Engineer: What surface does this antibody Fv cover on its target, a contact-dependent growth inhibition system immunity protein from Nocardioides?

The target sequence is MPTLSEFVAGFLHQDWPDDFATVDDVAREYLALEPHKASTLARDVRTLLDGDHSEDDLRRILEGLGSQYWPPGDGITHREYLQGLLRIAETGGPASRE

The starting binder is VH: QVQLVESGPGLVQPSQSLSITCTVSGFSLTDYAVHWVRQSPGKGLEWLGVIFGSGDTYYNAAFISRLSITKDNSKSQVFFKMNSLQPNDTAVYYCDRGDPGKSGLAYWGQGTLVTVSA VL: DVLMTQSPLSLPVSLGDQASISCRSSQTVQRSNGINYLEWYLQKPGQSPKLLIYKGSNRAYGVPDRFSGSGSGTDFTLKISRVEAEDLGVYYCFQVYQPNFTFGGGTKLEIK

Analyst: Mostly the stretch from Q68 to E80, where two loop segments flank a short helical turn. VL covers Q68 and W70, VH covers I76, T77 and E80, and both reach D74, with P17 and E55 at the edges. Binder residues carry a VH or VL label and target residues none, and numbering runs sequentially along each chain. Every structure and outcome here is computed, and nothing rests on measured binding.

Engineer: In CDR-H3, VH P100 rests against I76. What does VH P100R do?

Analyst: It is predicted to weaken binding, and the complex has no reliable pose. Trading a compact, rigid proline for a long cation may unsettle the loop in this setting. The starting design remains the parent sequence.

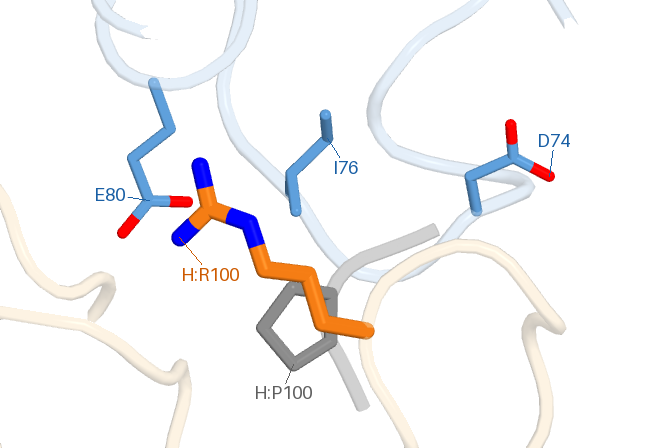
VH P100R near D74, I76 and E80, with the old side chain gray, the new one orange and target residues blue. Throughout, dashed lines are the polar contacts of just the one model drawn; the text follows the consensus of the predictions, so the two can differ.

Engineer: In CDR-H2, VH S54 grazes E80 and VH D56 grazes R79. How does VH S54D+D56E fare?

Analyst: Predicted binding is improved, and this candidate becomes the parent sequence. VH D54 hydrogen-bonds to T77, packs against T77 and E80, and makes a backbone hydrogen bond to E80. The longer VH E56 lies against E55 and T77. The closer fit plausibly outweighs the like charge near E80 and a lost hydrogen bond from VH S103 to G73, though neither replacement can be credited alone.

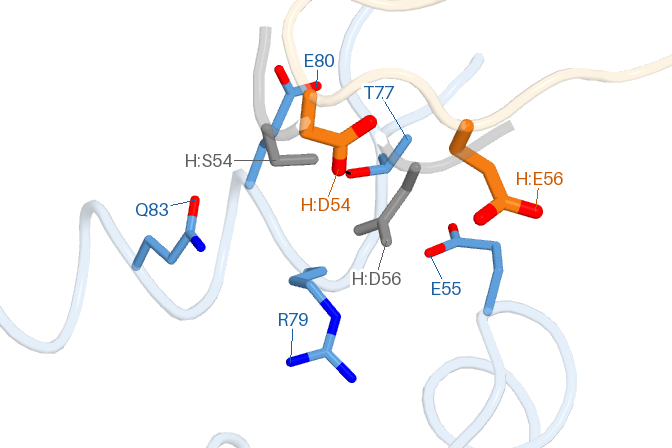
VH S54D+D56E with E55, T77, R79 and E80.

Engineer: VH D54 now bonds to T77 while sitting close to the acidic E80. What about VH D54N?

Analyst: It ranks far worse, with no dependable pose. Asparagine keeps the size and removes the like charge, so the carboxylate itself seems to matter, perhaps as a better hydrogen-bond acceptor for T77.

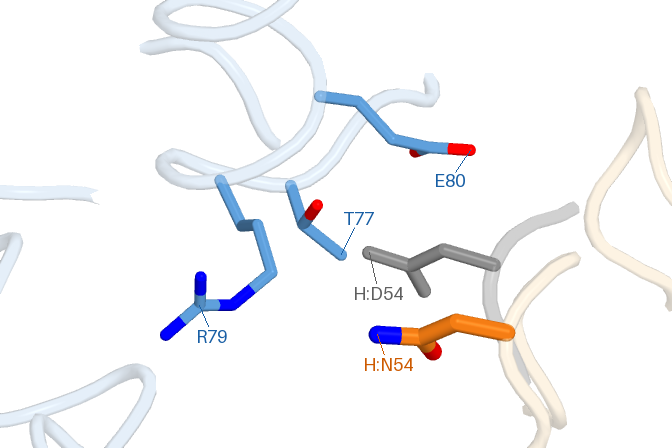
VH D54N laid onto the earlier pose, near T77, R79 and E80.

Engineer: Take VH D54Y+Y58F. The aspartate engages T77 and E80, while VH Y58 hydrogen-bonds to E55 and packs against it and P72.

Analyst: The pair is computed to be unfavorable, and the binder's placement is uncertain. It removes both a carboxylate and a hydroxyl that make hydrogen bonds, and either loss could be responsible.

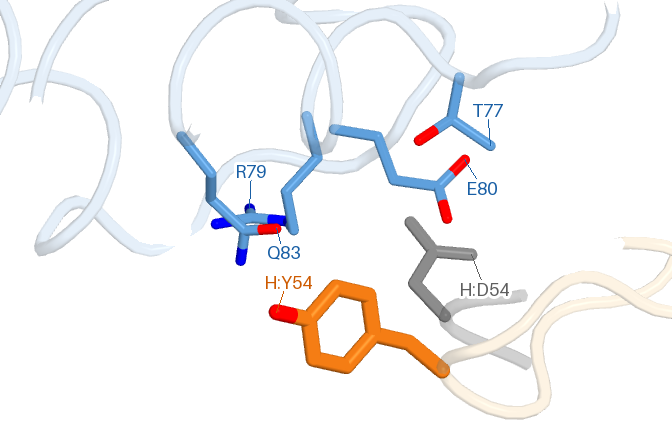
VH D54Y laid onto the earlier pose, near T77, R79 and E80.

Engineer: In the present parent sequence, VH P100 only brushes D74. What does VH P100R do here?

Analyst: Predicted binding is essentially unchanged, so it is not carried forward. The arginine packs against I76 but approaches the positive R87, and those effects may cancel. Given the earlier result, its cost seems to depend on the surrounding sequence.

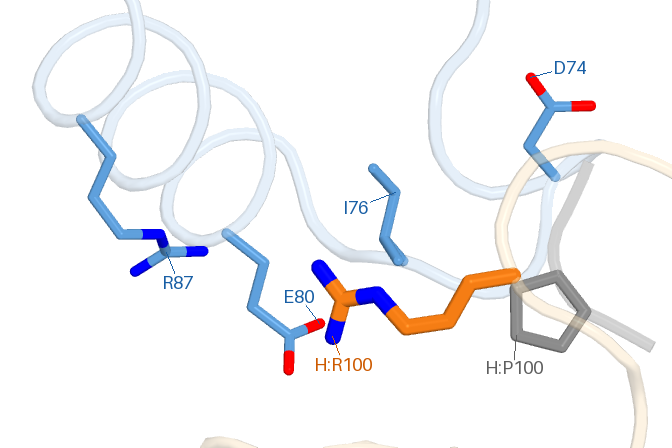
VH P100R with D74, I76, E80 and R87.

Engineer: VH F52, in CDR-H2, lies across G75, I76 and T77. How does VH F52W compare?

Analyst: It is expected to reduce affinity sharply, and no convincing pose emerges. The bulkier indole probably does not fit where the phenyl ring meets this loop.

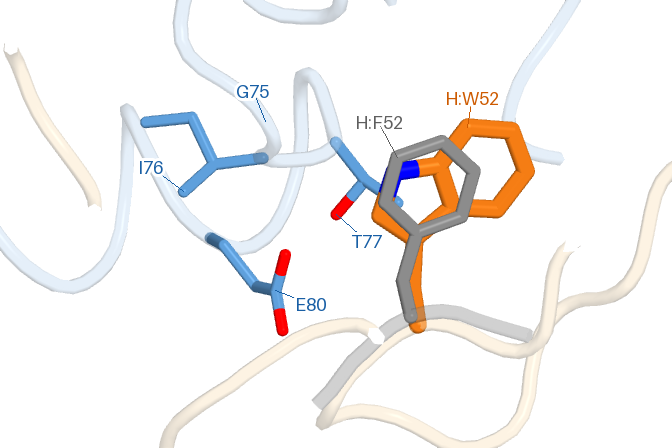
VH F52W with G75, I76, T77 and E80.

Engineer: In CDR-L1, VL I35 packs against W16 and P17. What happens with VL I35R?

Analyst: That candidate ranks far worse and lacks a trustworthy pose. Tryptophan and proline offer a nonpolar surface, which likely suits a branched hydrocarbon better than a long, charged side chain.

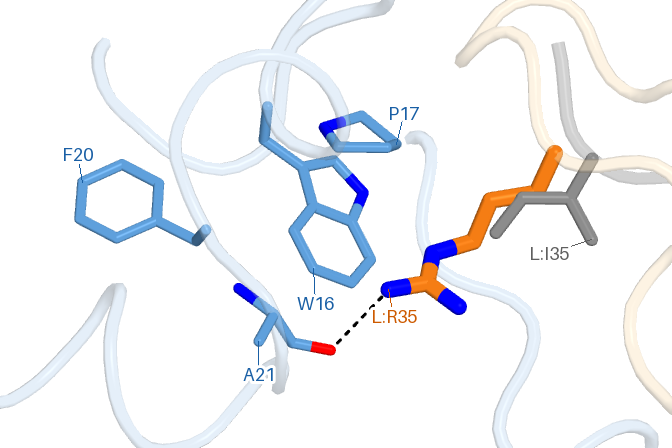
VL I35R with W16, P17, F20 and A21.

Engineer: VL V96, in CDR-L3, hydrogen-bonds to W70 through its backbone. And VL V96T?

Analyst: It is predicted to strengthen binding and joins the parent sequence. The backbone bond persists, VH F52 gains contact with P72, and VL N33 packs against Q68 while leaving P17. Threonine adds a hydroxyl on a similar shape but no new target contact, so any benefit is probably indirect.

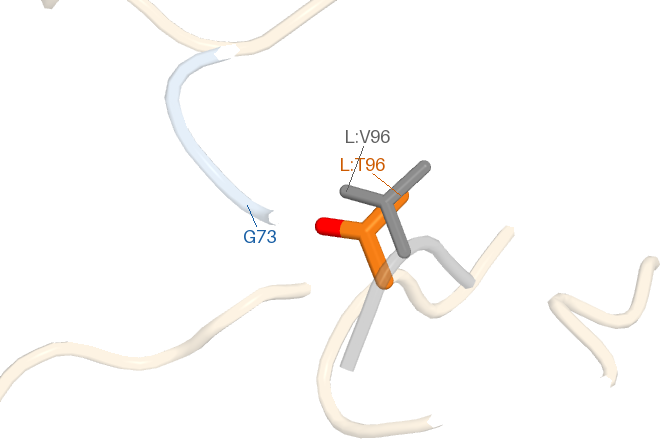
VL V96T near G73.

Engineer: VH F52 now covers P72 as well as G75 to T77, and VL Y37 in CDR-L1 lies against W70 and G73. What does VH F52Q+Y37K do, with Y37K on VL?

Analyst: Predicted binding is greatly reduced, with no well-defined pose. Both aromatic rings give way to flexible polar side chains, which presumably cover this surface poorly. Their separate effects cannot be told apart.

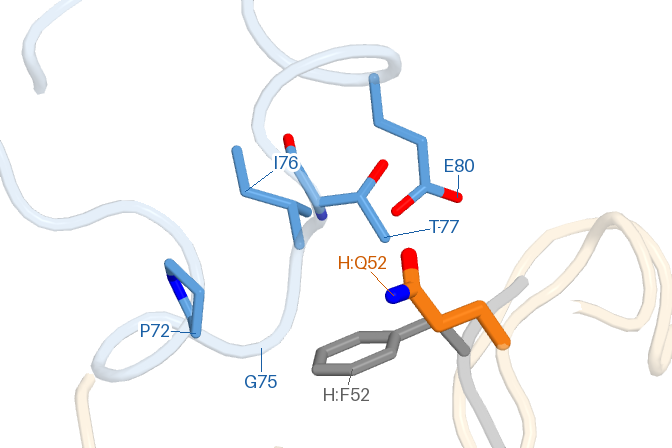
VH F52Q laid onto the earlier pose, near P72, G75, I76 and T77.

Engineer: VL Q98, in CDR-L3, only skims W70. What about VL Q98I?

Analyst: It is computed to be strongly unfavorable. Isoleucine skims W70 just as lightly, and VL N33 regains P17. These contacts do not explain the drop.

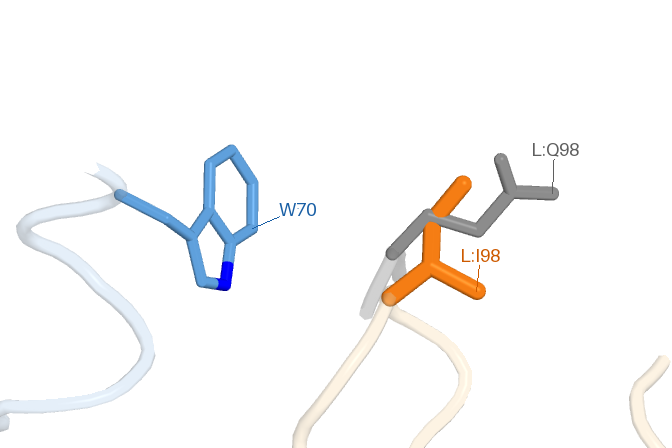
VL Q98I beside W70.

Engineer: VL S32, in CDR-L1, hydrogen-bonds to Q68. How does VL S32G fare?

Analyst: It is expected to enhance affinity, and the parent sequence takes it on. VL G32 bonds to Q68 through its backbone, while VL N33 loses contact with Q14. Glycine's flexibility may let the loop present its main chain to Q68 more easily.

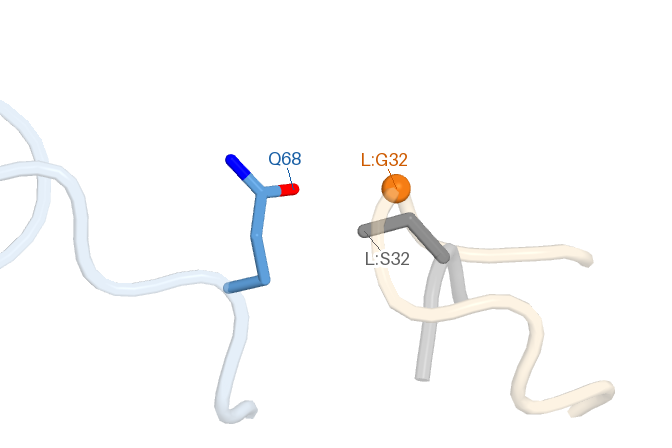
VL S32G beside Q68.

Engineer: Next door, VL N33 packs against H13 and Q68 and hydrogen-bonds to the Q68 backbone. What does VL N33I do?

Analyst: It ranks far worse. Isoleucine lies against D15 instead, and the backbone bonds from VL G32 to Q68 and VH S103 to D74 disappear. With no amide to hold Q68, the loop probably loses its anchor.

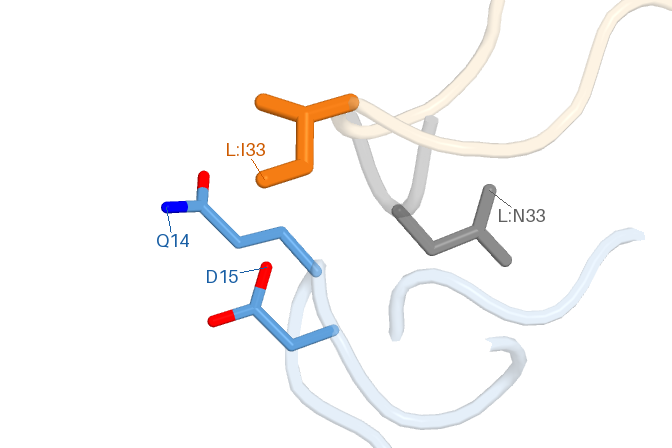
VL N33I near Q14 and D15, with the old binder laid onto the new pose.

Engineer: In CDR-H3, VH D99 grazes D74, and VH P100 lightly touches T22, D74 and I76. What about VH D99Q+P100R?

Analyst: Together they are predicted to weaken binding. The glutamine only brushes D74 and G75, and the arginine again meets I76 close to R87. VH A33 leaves G75, and backbone bonds from VH G53 to E80 and VH S103 to D74 are lost. That suggests a shifted VH, which cannot be pinned on either replacement.

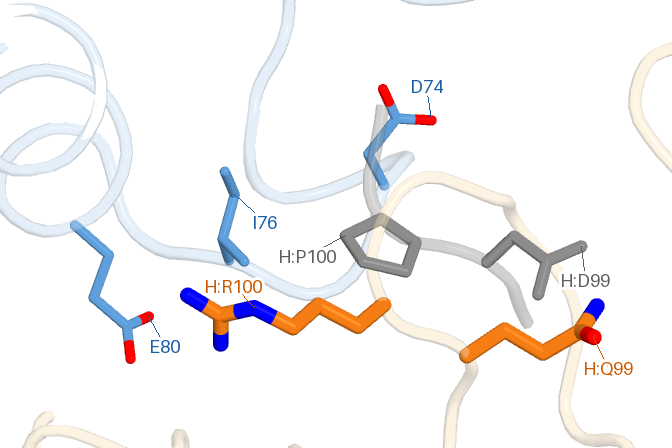
VH D99Q+P100R with D74, I76 and E80.

Engineer: VL G32 bonds to Q68, and VL N33 contacts both Q68 and H13. How does VL G32S+N33I compare?

Analyst: Predicted binding is much reduced. The serine barely reaches Q14 and Q68, and the isoleucine barely reaches Q14 and D15. VH A33 also loses G75, and VH S103 its bond to D74. Restoring serine does not rescue VL N33I, which fits a need for the amide.

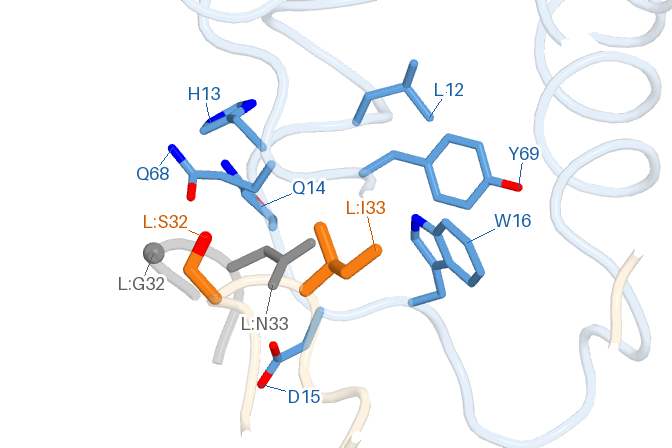
VL G32S+N33I with H13, Q14, D15 and Q68.

Engineer: VH K102, in CDR-H3, rests against A21. What happens with VH K102L?

Analyst: It is computed to be highly unfavorable. Leucine finds no stable contact with the target, VH A33 leaves G75, and VH S103 loses its bond to D74. Lysine's reach, or its charge facing an acidic target, may help position the loop.

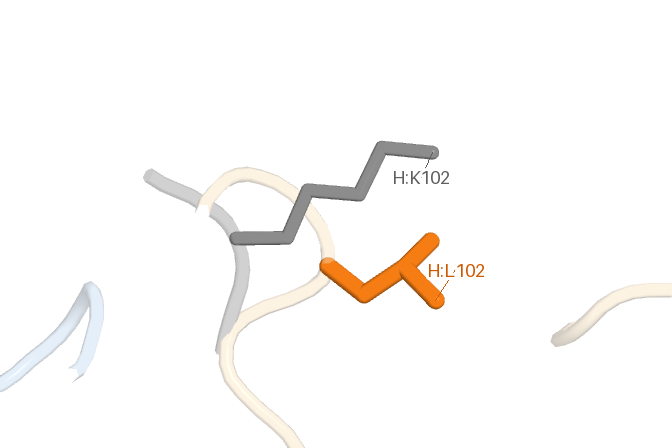
VH K102L, with the old binder laid onto the new pose and no target residue close enough to be drawn.

Engineer: VH G53 in CDR-H2 makes a backbone hydrogen bond to E80, and VL Y97 in CDR-L3 makes one to W70. What about VH G53K + VL Y97K?

Analyst: This candidate ranks far worse. Both backbone bonds survive, and VH K53 packs against E80, but VH A33, VH F52 and VH D54 lose packing with G75, P72 and T77, respectively. A side chain in place of glycine may disturb CDR-H2, though the lost tyrosine could also be responsible.

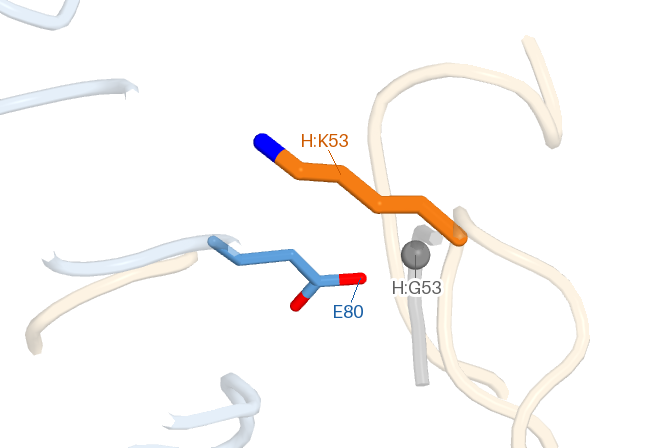
VH G53K beside E80.

Engineer: VL R31, in CDR-L1, lies against W70. How does VL R31N fare?

Analyst: It is expected to reduce affinity greatly, and the pose becomes unreliable. Arginine's long chain and flat, charged tip can lie along an indole ring, and asparagine is probably too short to substitute.

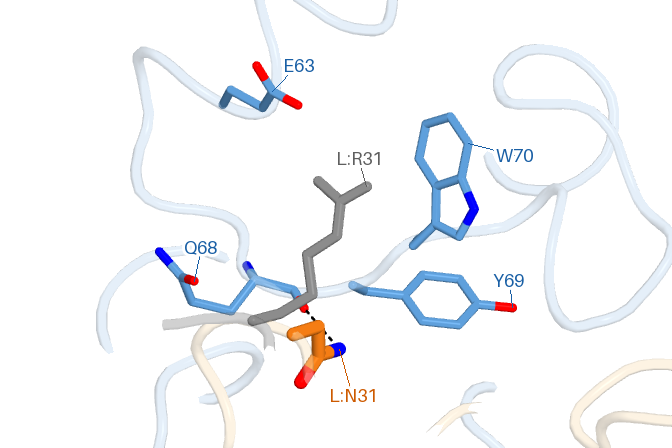
VL R31N with E63, Q68, Y69 and W70.

Engineer: VH F52 packs against P72, G75, I76 and T77. What does VH F52M do?

Analyst: Predicted binding is reduced, though less than with tryptophan. Methionine touches the same residues, but VH Y58 loses P72 and VH D54 comes close to the like-charged E55. The site seems to prefer a rigid ring of phenylalanine's size to a flexible hydrophobic chain.

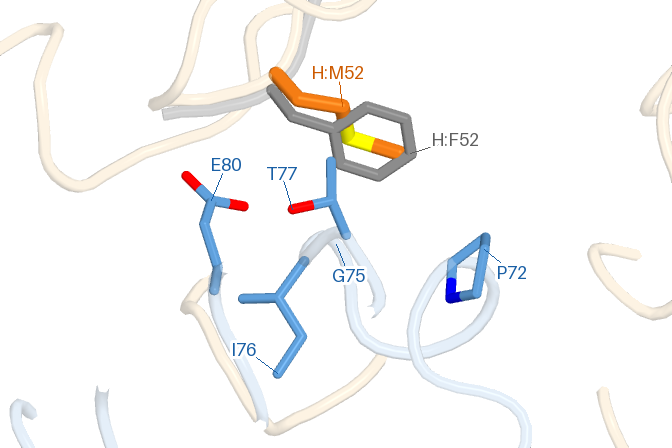
VH F52M with P72, G75, I76 and T77.

Engineer: Which design comes out best overall?

Analyst: The one carrying VH S54D+D56E and VL S32G+V96T. It ranks far better than the start, although confidence in its predicted interface is only moderate.

Its sequence is VH: QVQLVESGPGLVQPSQSLSITCTVSGFSLTDYAVHWVRQSPGKGLEWLGVIFGDGETYYNAAFISRLSITKDNSKSQVFFKMNSLQPNDTAVYYCDRGDPGKSGLAYWGQGTLVTVSA VL: DVLMTQSPLSLPVSLGDQASISCRSSQTVQRGNGINYLEWYLQKPGQSPKLLIYKGSNRAYGVPDRFSGSGSGTDFTLKISRVEAEDLGVYYCFQTYQPNFTFGGGTKLEIK

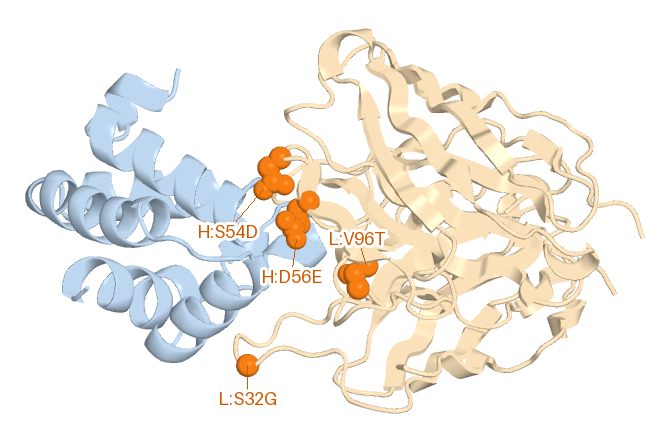
The final complex, with the target pale blue, the binder pale orange and side chains that differ from the start as orange spheres.

Engineer: What does this target want from a binder?

Analyst: The predictions favor close, well-sized coverage from Q68 to E80. On VH, that means phenylalanine at 52 over P72 and G75 to T77, aspartate at 54 bonding to T77 with glutamate at 56 alongside, and lysine at 102 reaching A21. On VL, they favor arginine at 31 against W70, glycine at 32 and asparagine at 33 bonding to Q68, and nonpolar isoleucine at 35 against P17. Threonine at VL 96 and glutamine at VL 98 are also preferred, for reasons the contacts leave unclear. The modelled interface further uses VL Y37 against W70, a salt bridge from VL K55 to D74, and backbone bonds to W70, D74 and E80.

The predictions argue against a larger or more flexible side chain at VH 52, neutralizing VH D54, and putting hydrophobic residues at VL 33, VL 98 or VH 102. Despite the target's acidity, no candidate that adds arginine or lysine is predicted to improve binding.